A nanobody against Strongyloides ubiquitin-related modifier 1 homolog

The surface that this nanobody covered on its target, the ubiquitin-related modifier 1 homolog of Strongyloides, ran from a strand across a neighbouring helix and into the flanking loops. It offered exposed backbone, hydrophobic side chains and a scattering of amides and charges. All structures and effects on binding described here came from computational prediction, and none was measured in a laboratory.

Target sequence: MEVELQFGGGVEMIFNNQKSIKINLDNNKKWTVKDILEWLLENLMKDCETPEIFIVNGNVRPGILVLINDCDWEILDGVNTVINNNDVITFISTLHGG

Starting nanobody sequence: QVQLVESGGGLVQTGDSLRLSCAASGRSLSNDEVGWFRQAPGKERELVAAIYPPLVEPYYADFAKGRFTISRDNAKNMLYLRMSSLKPEDTAVYYCAARRSKGFLSSEKTVDYWGQGTQVTVSS

Co-folded model of the target and the binder:
């Protein structure tokens, strides 16, 4: 199962400034966004000293926008949204406002 | 114990192509993150390209995009770097590198095994 992950607003710094990566996931299980966040922590973020700038307690840090195929995940099932082959998940950190 | 041996370096002219090879022995690298680093005189060792098994596509540093291609032959336990449109600034010692543990091969601090290096010199 291939999934494209897109990063913006500074999140890409965790991933060597790559704004888009495609990952292979095991087809033998159902993947939710929560499962993918856990996968990121264990596979691509092992050396990240400050993972909390992106992922906190199985969720994104407050202030990170999440889109699934350009649809805000809050319209779907949020962190429990099921991800399918060739889906695109976008994570964008928004600027801290005053 | 993993041993990495680079070959294919040499003196070439600006615009030439060159293919570097890295032979691995002691274990299969098929599930490891593998890549190429380079070090120009007086500079730090920098990542050129890497293959990480969970990623569909290889990683390339900006200077390598469009000119260099990393590939791997798991049956022969070989890693390659095909370099085209070479420039004098590509002159460096090129190192094969591998990481056994999960993680991204992003800097020399993440490398578990280094090759001895092969010199590439690009003349104008």
């Amino acid at each position: 199962m291939e999934v494209e992950l897109q990063f913006g607003g500074g999140v890409e710094m965790i991933f060597n400034n790559q704004k888009s990566i495609k990952i292979n996931l095991d087809n033998n299980k159902k993947w939710t966004v929560k499962d993918i966040l856990e996968w990121l922590l264990e596979n691509l973020m092992k050396d990240c000293e400050t993972p909390e700038i992106f992922i906190v307690n199985g969720n994104v840090r407050p202030g990170i926008l999440v889109l699934i195929n350009d649809c805000d995940w809050e319209i779907l099932d949020g962190v429990n949204t099921v991800i399918n082959n060739n889906d695109v998940i976008t994570f964008i950190s928004t600027l801290h406002g005053g | 114990q993993v041993q990495l041996v680079e070959s294919g370096g040499g003196l070439v002219q600006t615009g030439d192509s060159l293919r570097l090879s890295c032979a691995a022995s002691g274990r299969s690298l098929s599930n490891d993150e593998v890549g190429w680093f380079r070090q120009a005189p007086g500079k730090e060792r920098e990542l050129v390209a890497a293959i990480y098994p969970p990623l569909v596509e290889p990683y390339y540093a900006d200077f390598a995009k469009g000119r260099f291609t990393i590939s791997r032959d798991n049956a022969k336990n070989m890693l390659y770097l095909r370099m085209s449109s070479l420039k004098p600034e590509d002159t460096a010692v090129y190192y094969c590198a591998a990481r056994r543990s999960k993680g991204f091969l992003s800097s020399e601090k993440t490398v578990d095994y280094w090759g001895q290096g092969t010199q590439v010199t690009v003349s104008s």

Residues are numbered sequentially along each chain, without an antibody scheme. At the start, the binder's CDR2 lay along the target strand, with Pro54 and Val56 hydrogen bonded, backbone to backbone, to target Asn24 and Lys22 respectively. Binder Leu55 rested against target Leu44, and Arg99 in CDR3 formed a salt bridge with target Asp47. Each step added a mutation to the working design, meaning the best so far, and was judged against it.

1. S106A was predicted to be affinity-neutral. Ser106, in the binder's CDR3, only grazed target Asn16, and alanine did the same, which suggested that the hydroxyl contributed little. The starting sequence remained the working design.

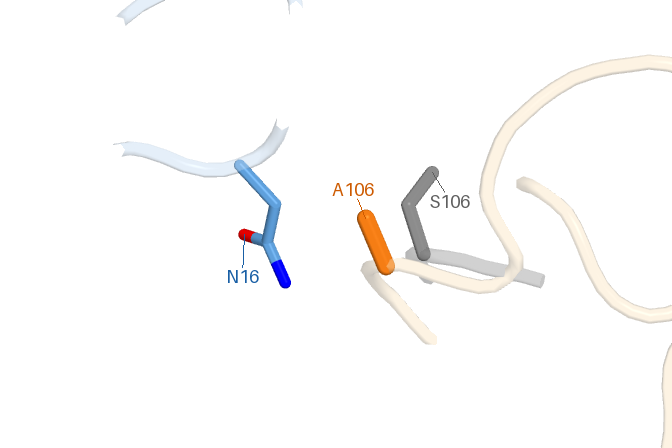
S106A beside target Asn16, with the old side chain in gray, the new one in orange and the target in blue. Throughout, dashed lines are the polar contacts of just the one model drawn; the discussion ignores those that don't recur across predictions.

2. Carrying F104T, the binder was expected to attach far less firmly. Phe104 in CDR3 had lightly touched target Asn16, Gln18, Leu44 and Asp47. The threonine variant could not be placed reliably on the target, so there were no new contacts to compare. The large ring apparently mattered more than its light contacts implied, and it was kept.

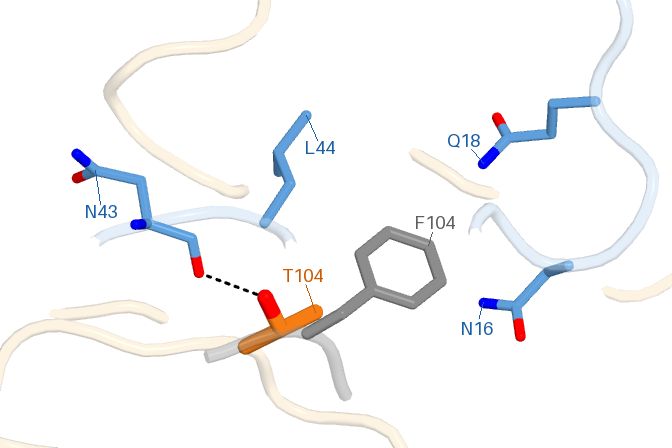
F104T with target Asn16, Gln18, Asn43 and Leu44.

3. With Y59T, the modelled binder held the target less firmly. Tyr59 in CDR2 had lain against target loop residues Asn16 and Gln18, whereas threonine only just reached Gln18. It was probably too short to cover that loop, and tyrosine stayed.

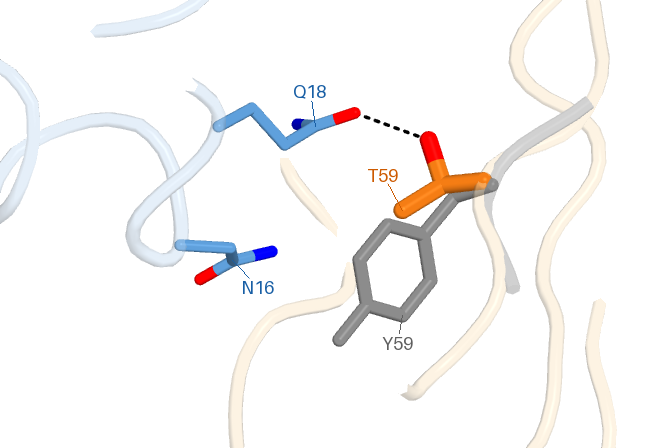
Y59T with target Asn16 and Gln18.

4. The prediction classed K102L as affinity-reducing. Lys102 in CDR3 had brushed target Glu42, Asn43 and Lys46, while the leucine made a backbone hydrogen bond to Lys46. That bond presumably did not make up for putting a hydrophobic side chain among polar ones, and the mutation was dropped.

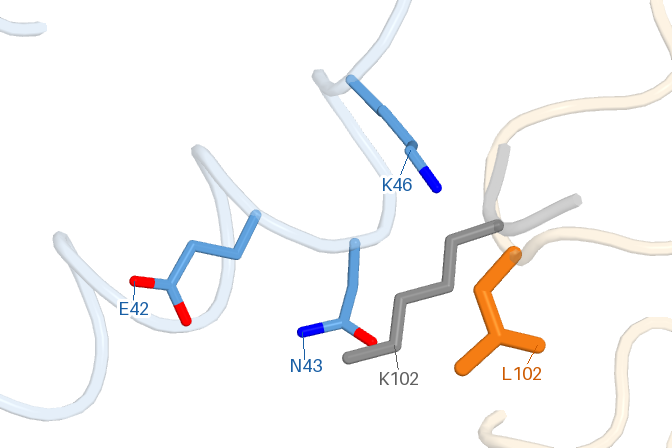
K102L with target Glu42, Asn43 and Lys46.

5. Carrying E33N, the binder was predicted to attach more firmly. Neither side chain at this CDR1 position kept a steady contact with the target, but binder Glu57 gained a salt bridge to target Lys22. The benefit therefore looked indirect, perhaps because removing a charge let the neighbouring loops settle differently. E33N entered the working design.

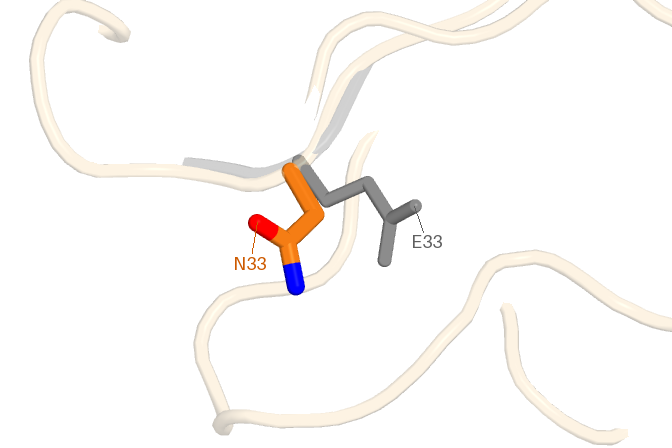
E33N on the binder, with no target residue near enough to be drawn.

6. With P54N, the computed hold on the target was firmer. Like proline, the CDR2 asparagine bonded to the backbone of target Asn24 and leaned on Trp39, and it added a hydrogen bond to target Asn43. That bond need not have been the cause, since replacing proline also frees the backbone and may have eased the loop's fit along the strand. P54N was carried forward with E33N.

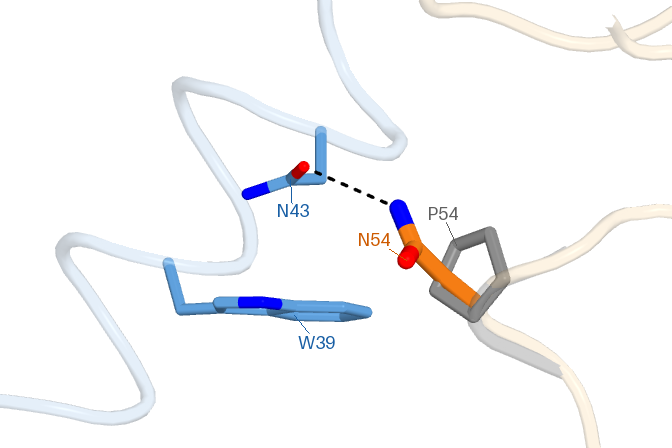
P54N with target Trp39 and Asn43.

7. K102L, tried on this new background, was predicted to be strongly affinity-reducing. By now binder Lys102 hydrogen bonded to target Asn43 and lay against both Asn43 and Lys46. Leucine retained only the packing with Asn43. Its side chain cannot donate a hydrogen bond, and a better-engaged lysine plausibly meant there was more to lose than before. Lysine stayed.

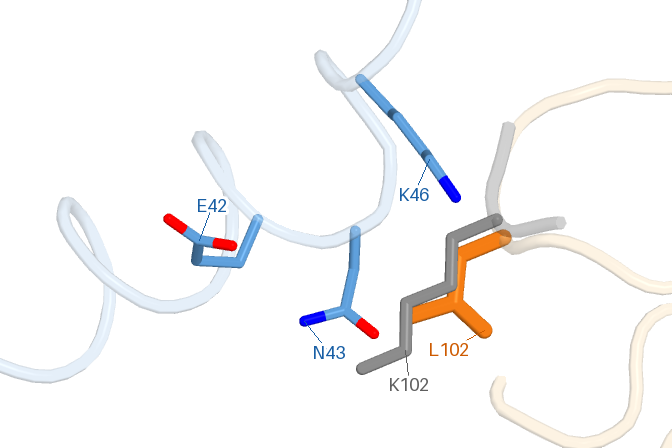
K102L among target Glu42, Asn43 and Lys46.

8. Carrying S106L, the binder was expected to attach much less firmly. Leucine gave up serine's faint contact with target Asn16, and the contacts around it rearranged. Binder Gly103 gained a backbone bond to target Lys46, and binder Phe104 settled against Lys46 and Asp47. Meanwhile the binder lost its Arg99 salt bridge to target Asp47, its Lys102 bond to Asn43 and its Leu55 packing with Ile21. Since alanine had been tolerated, the added bulk probably displaced CDR3. Serine was retained.

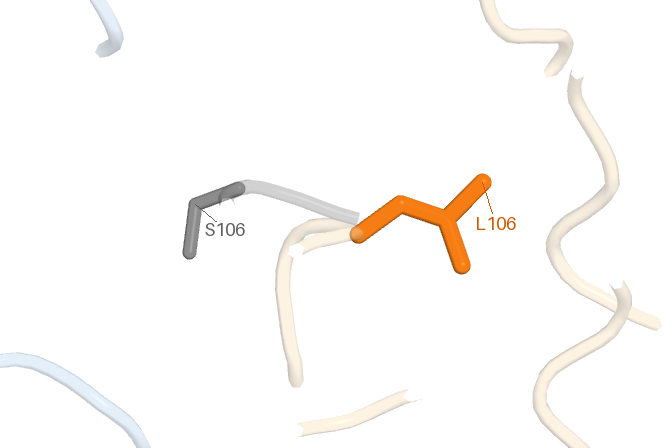
S106L, with the old binder laid onto the new pose and no target residue near enough to be drawn.

9. With E57D, the modelled binder held the target about as firmly. Glu57 in CDR2 had formed a salt bridge with target Lys22, which the shorter aspartate scarcely reached. A close ion pair thus seemed dispensable, although the retained negative charge could still have helped at a distance. The working design kept glutamate.

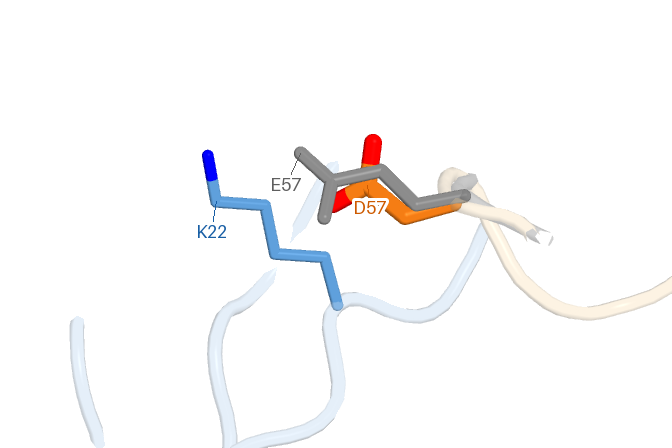
E57D with target Lys22.

10. Y59I came out as affinity-enhancing in the prediction. Binder Tyr59 by this stage packed only against target Gln18, and isoleucine did likewise, so the contacts did not explain the gain. Isoleucine may have supplied enough nonpolar surface, which threonine lacked, in a more compact shape than tyrosine. It joined E33N/P54N in the working design.

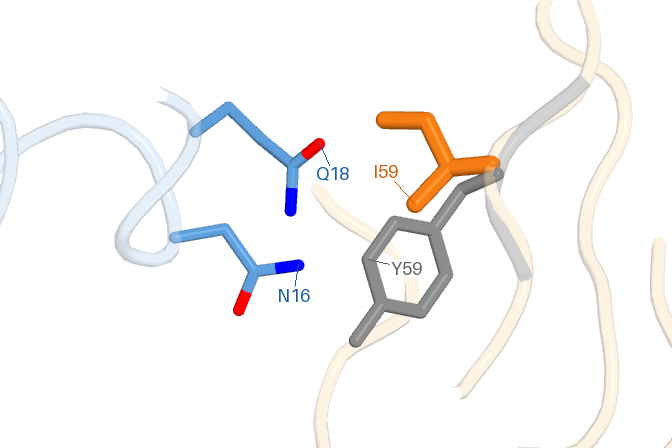
Y59I with target Asn16 and Gln18.

11. Carrying G103Y, the binder was predicted to attach far less firmly. Gly103 in CDR3 had hydrogen bonded, main chain to main chain, with target Asn43. Tyrosine lay against target Lys46 instead, while binder Lys102 lost its hold on Asn43 and binder Phe104 left target Ile21. The ring seemed to disturb a closely fitted stretch of loop, and glycine stayed.

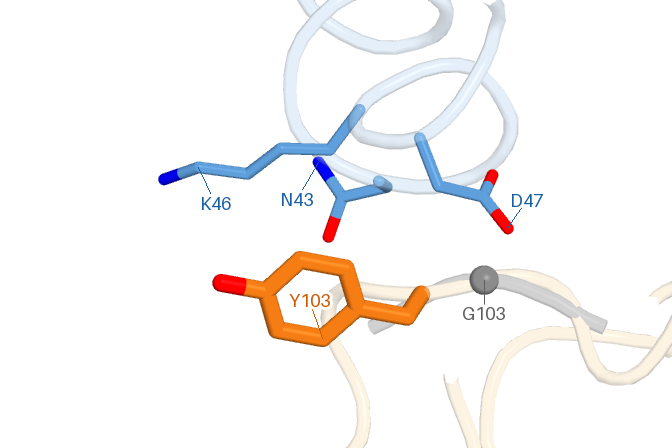
G103Y with target Asn43, Lys46 and Asp47.

12. With F104L, the computed grip on the target was weaker. In the working design, binder Phe104 now nestled among target Phe15, Asn16, Ile21 and Leu44, of which leucine reached only Phe15 and Leu44. Binder Lys102 also traded its bond to target Asn43 for a salt bridge with Glu42. A smaller hydrophobic group appeared to fill this largely nonpolar patch only partly, and phenylalanine was kept.

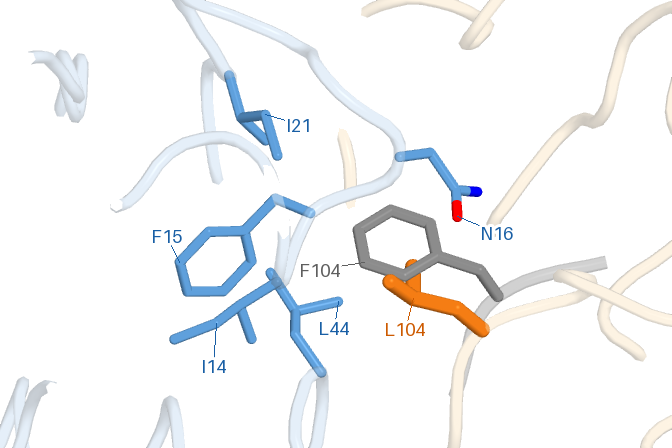
F104L with target Ile14, Phe15, Asn16, Ile21 and Leu44.

13. E57T was computed to be affinity-reducing. Binder Glu57 was by then only skimming target Lys22, and threonine made no lasting target contact. Taken with the neutral result for aspartate, this suggested that a negative charge near the lysine helped even without a tight salt bridge. Glutamate remained.

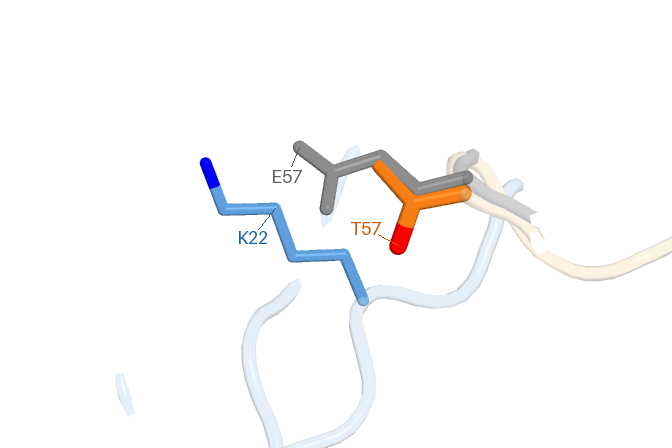
E57T with target Lys22.

14. Carrying N54A, the binder was expected to attach with about equal firmness. Alanine preserved the backbone bond to target Asn24 and the contact with Trp39, but lost the hydrogen bond to Asn43. Binder Leu55 and Phe104 also slipped off target Ile21. The earlier gain at this position therefore probably owed more to removing proline than to adding an amide. Asparagine stayed in the working design.

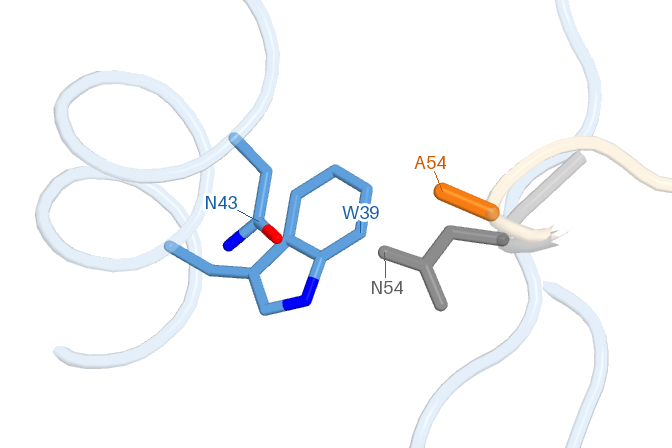
N54A with target Trp39 and Asn43.

15. With G103A, the modelled binder held the target much less firmly. Alanine kept the backbone bond to target Asn43 and added contact with Asp47, and binder Tyr60 gained a backbone hydrogen bond to target Gln18. However, binder Lys102 lost its bond to Asn43, and Phe104 came away from target Asn16 and Ile21. A methyl group unsettled the same neighbours as tyrosine had, suggesting that the loop needed glycine's small size or backbone freedom. The mutation was dropped.

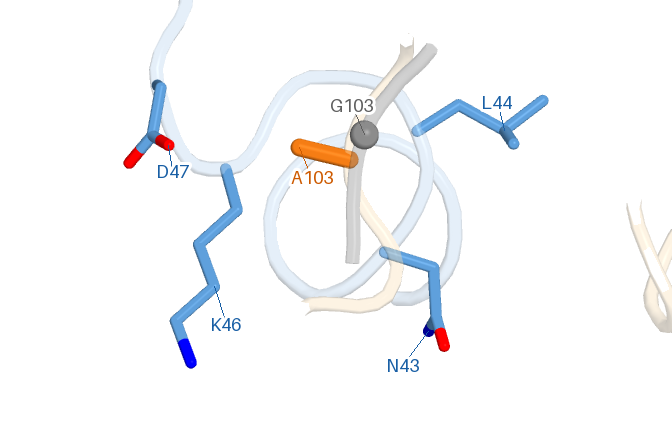
G103A with target Asn43, Leu44, Lys46 and Asp47.

16. The prediction marked I59A as strongly affinity-reducing. Where binder Ile59 had packed against target Gln18, alanine made only glancing contact, and binder Phe104 lost its packing with target Ile21. As with threonine, a short side chain seemed to leave this part of the interface poorly supported. Isoleucine was retained.

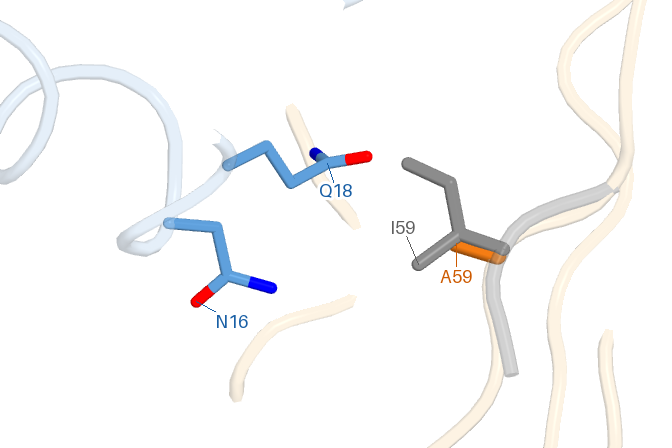
I59A with target Asn16 and Gln18.

17. Carrying R99Y, the binder was predicted to attach far less firmly. The salt bridge from Arg99 in CDR3 to target Asp47 gave way to a tyrosine hydrogen bond. Binder Ser101 also bonded to Asp47, and new backbone bonds linked binder Tyr60 to target Gln18 and binder Phe104 to target Leu44, but Lys102 lost its bond to target Asn43. The new bonds apparently could not replace the charge pairing and the former seating of the loop, and arginine stayed.

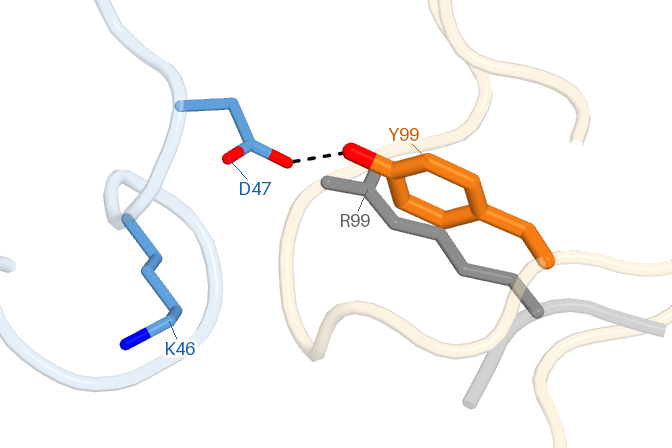
R99Y with target Lys46 and Asp47.

The best design overall carried E33N/P54N/Y59I. It was predicted to bind far better than the starting nanobody, and its interface was modelled with confidence.

Final sequence: QVQLVESGGGLVQTGDSLRLSCAASGRSLSNDNVGWFRQAPGKERELVAAIYPNLVEPIYADFAKGRFTISRDNAKNMLYLRMSSLKPEDTAVYYCAARRSKGFLSSEKTVDYWGQGTQVTVSS

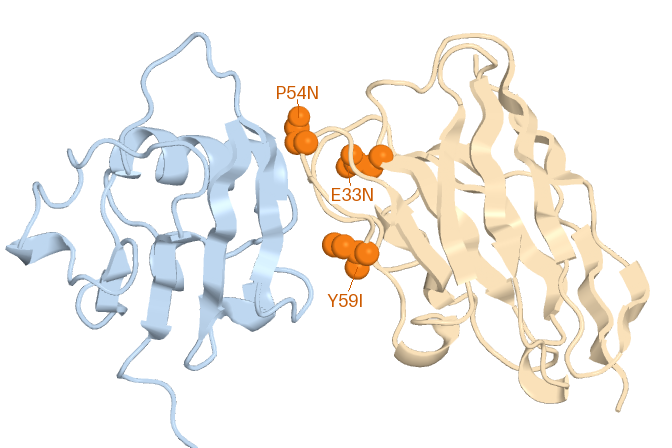
The whole final complex, with the target in pale blue, the binder in pale orange and the E33N/P54N/Y59I side chains as orange spheres.

Against this target, the predictions favored a CDR2 that paired its backbone with the target strand, through binder position 54 to Asn24 and Val56 to Lys22. Between them, binder Leu55 lay against target Ile21, Ile23 and Leu44, although neither it nor Val56 was varied. Asparagine beat proline at binder position 54, and alanine served about as well as asparagine. Position 57 did best with an acidic side chain near target Lys22, and position 59 with a substantial hydrophobic one, isoleucine above all, against target Gln18. Away from direct contact, asparagine was preferred to glutamate at binder position 33.

In CDR3, the predictions favored Arg99 for its charge pairing with target Asp47, Lys102 and Gly103 for their hydrogen bonds to target Asn43, and the full ring of Phe104 on target Phe15, Ile21 and Leu44. They argued against short side chains at binder position 59, loss of the charge at 57, 99 or 102, even a small side chain at 103, a smaller residue at 104 and bulk at 106. Several of those mutations created new contacts yet lowered predicted affinity, so a contact gained was best weighed against what the rest of the interface gave up.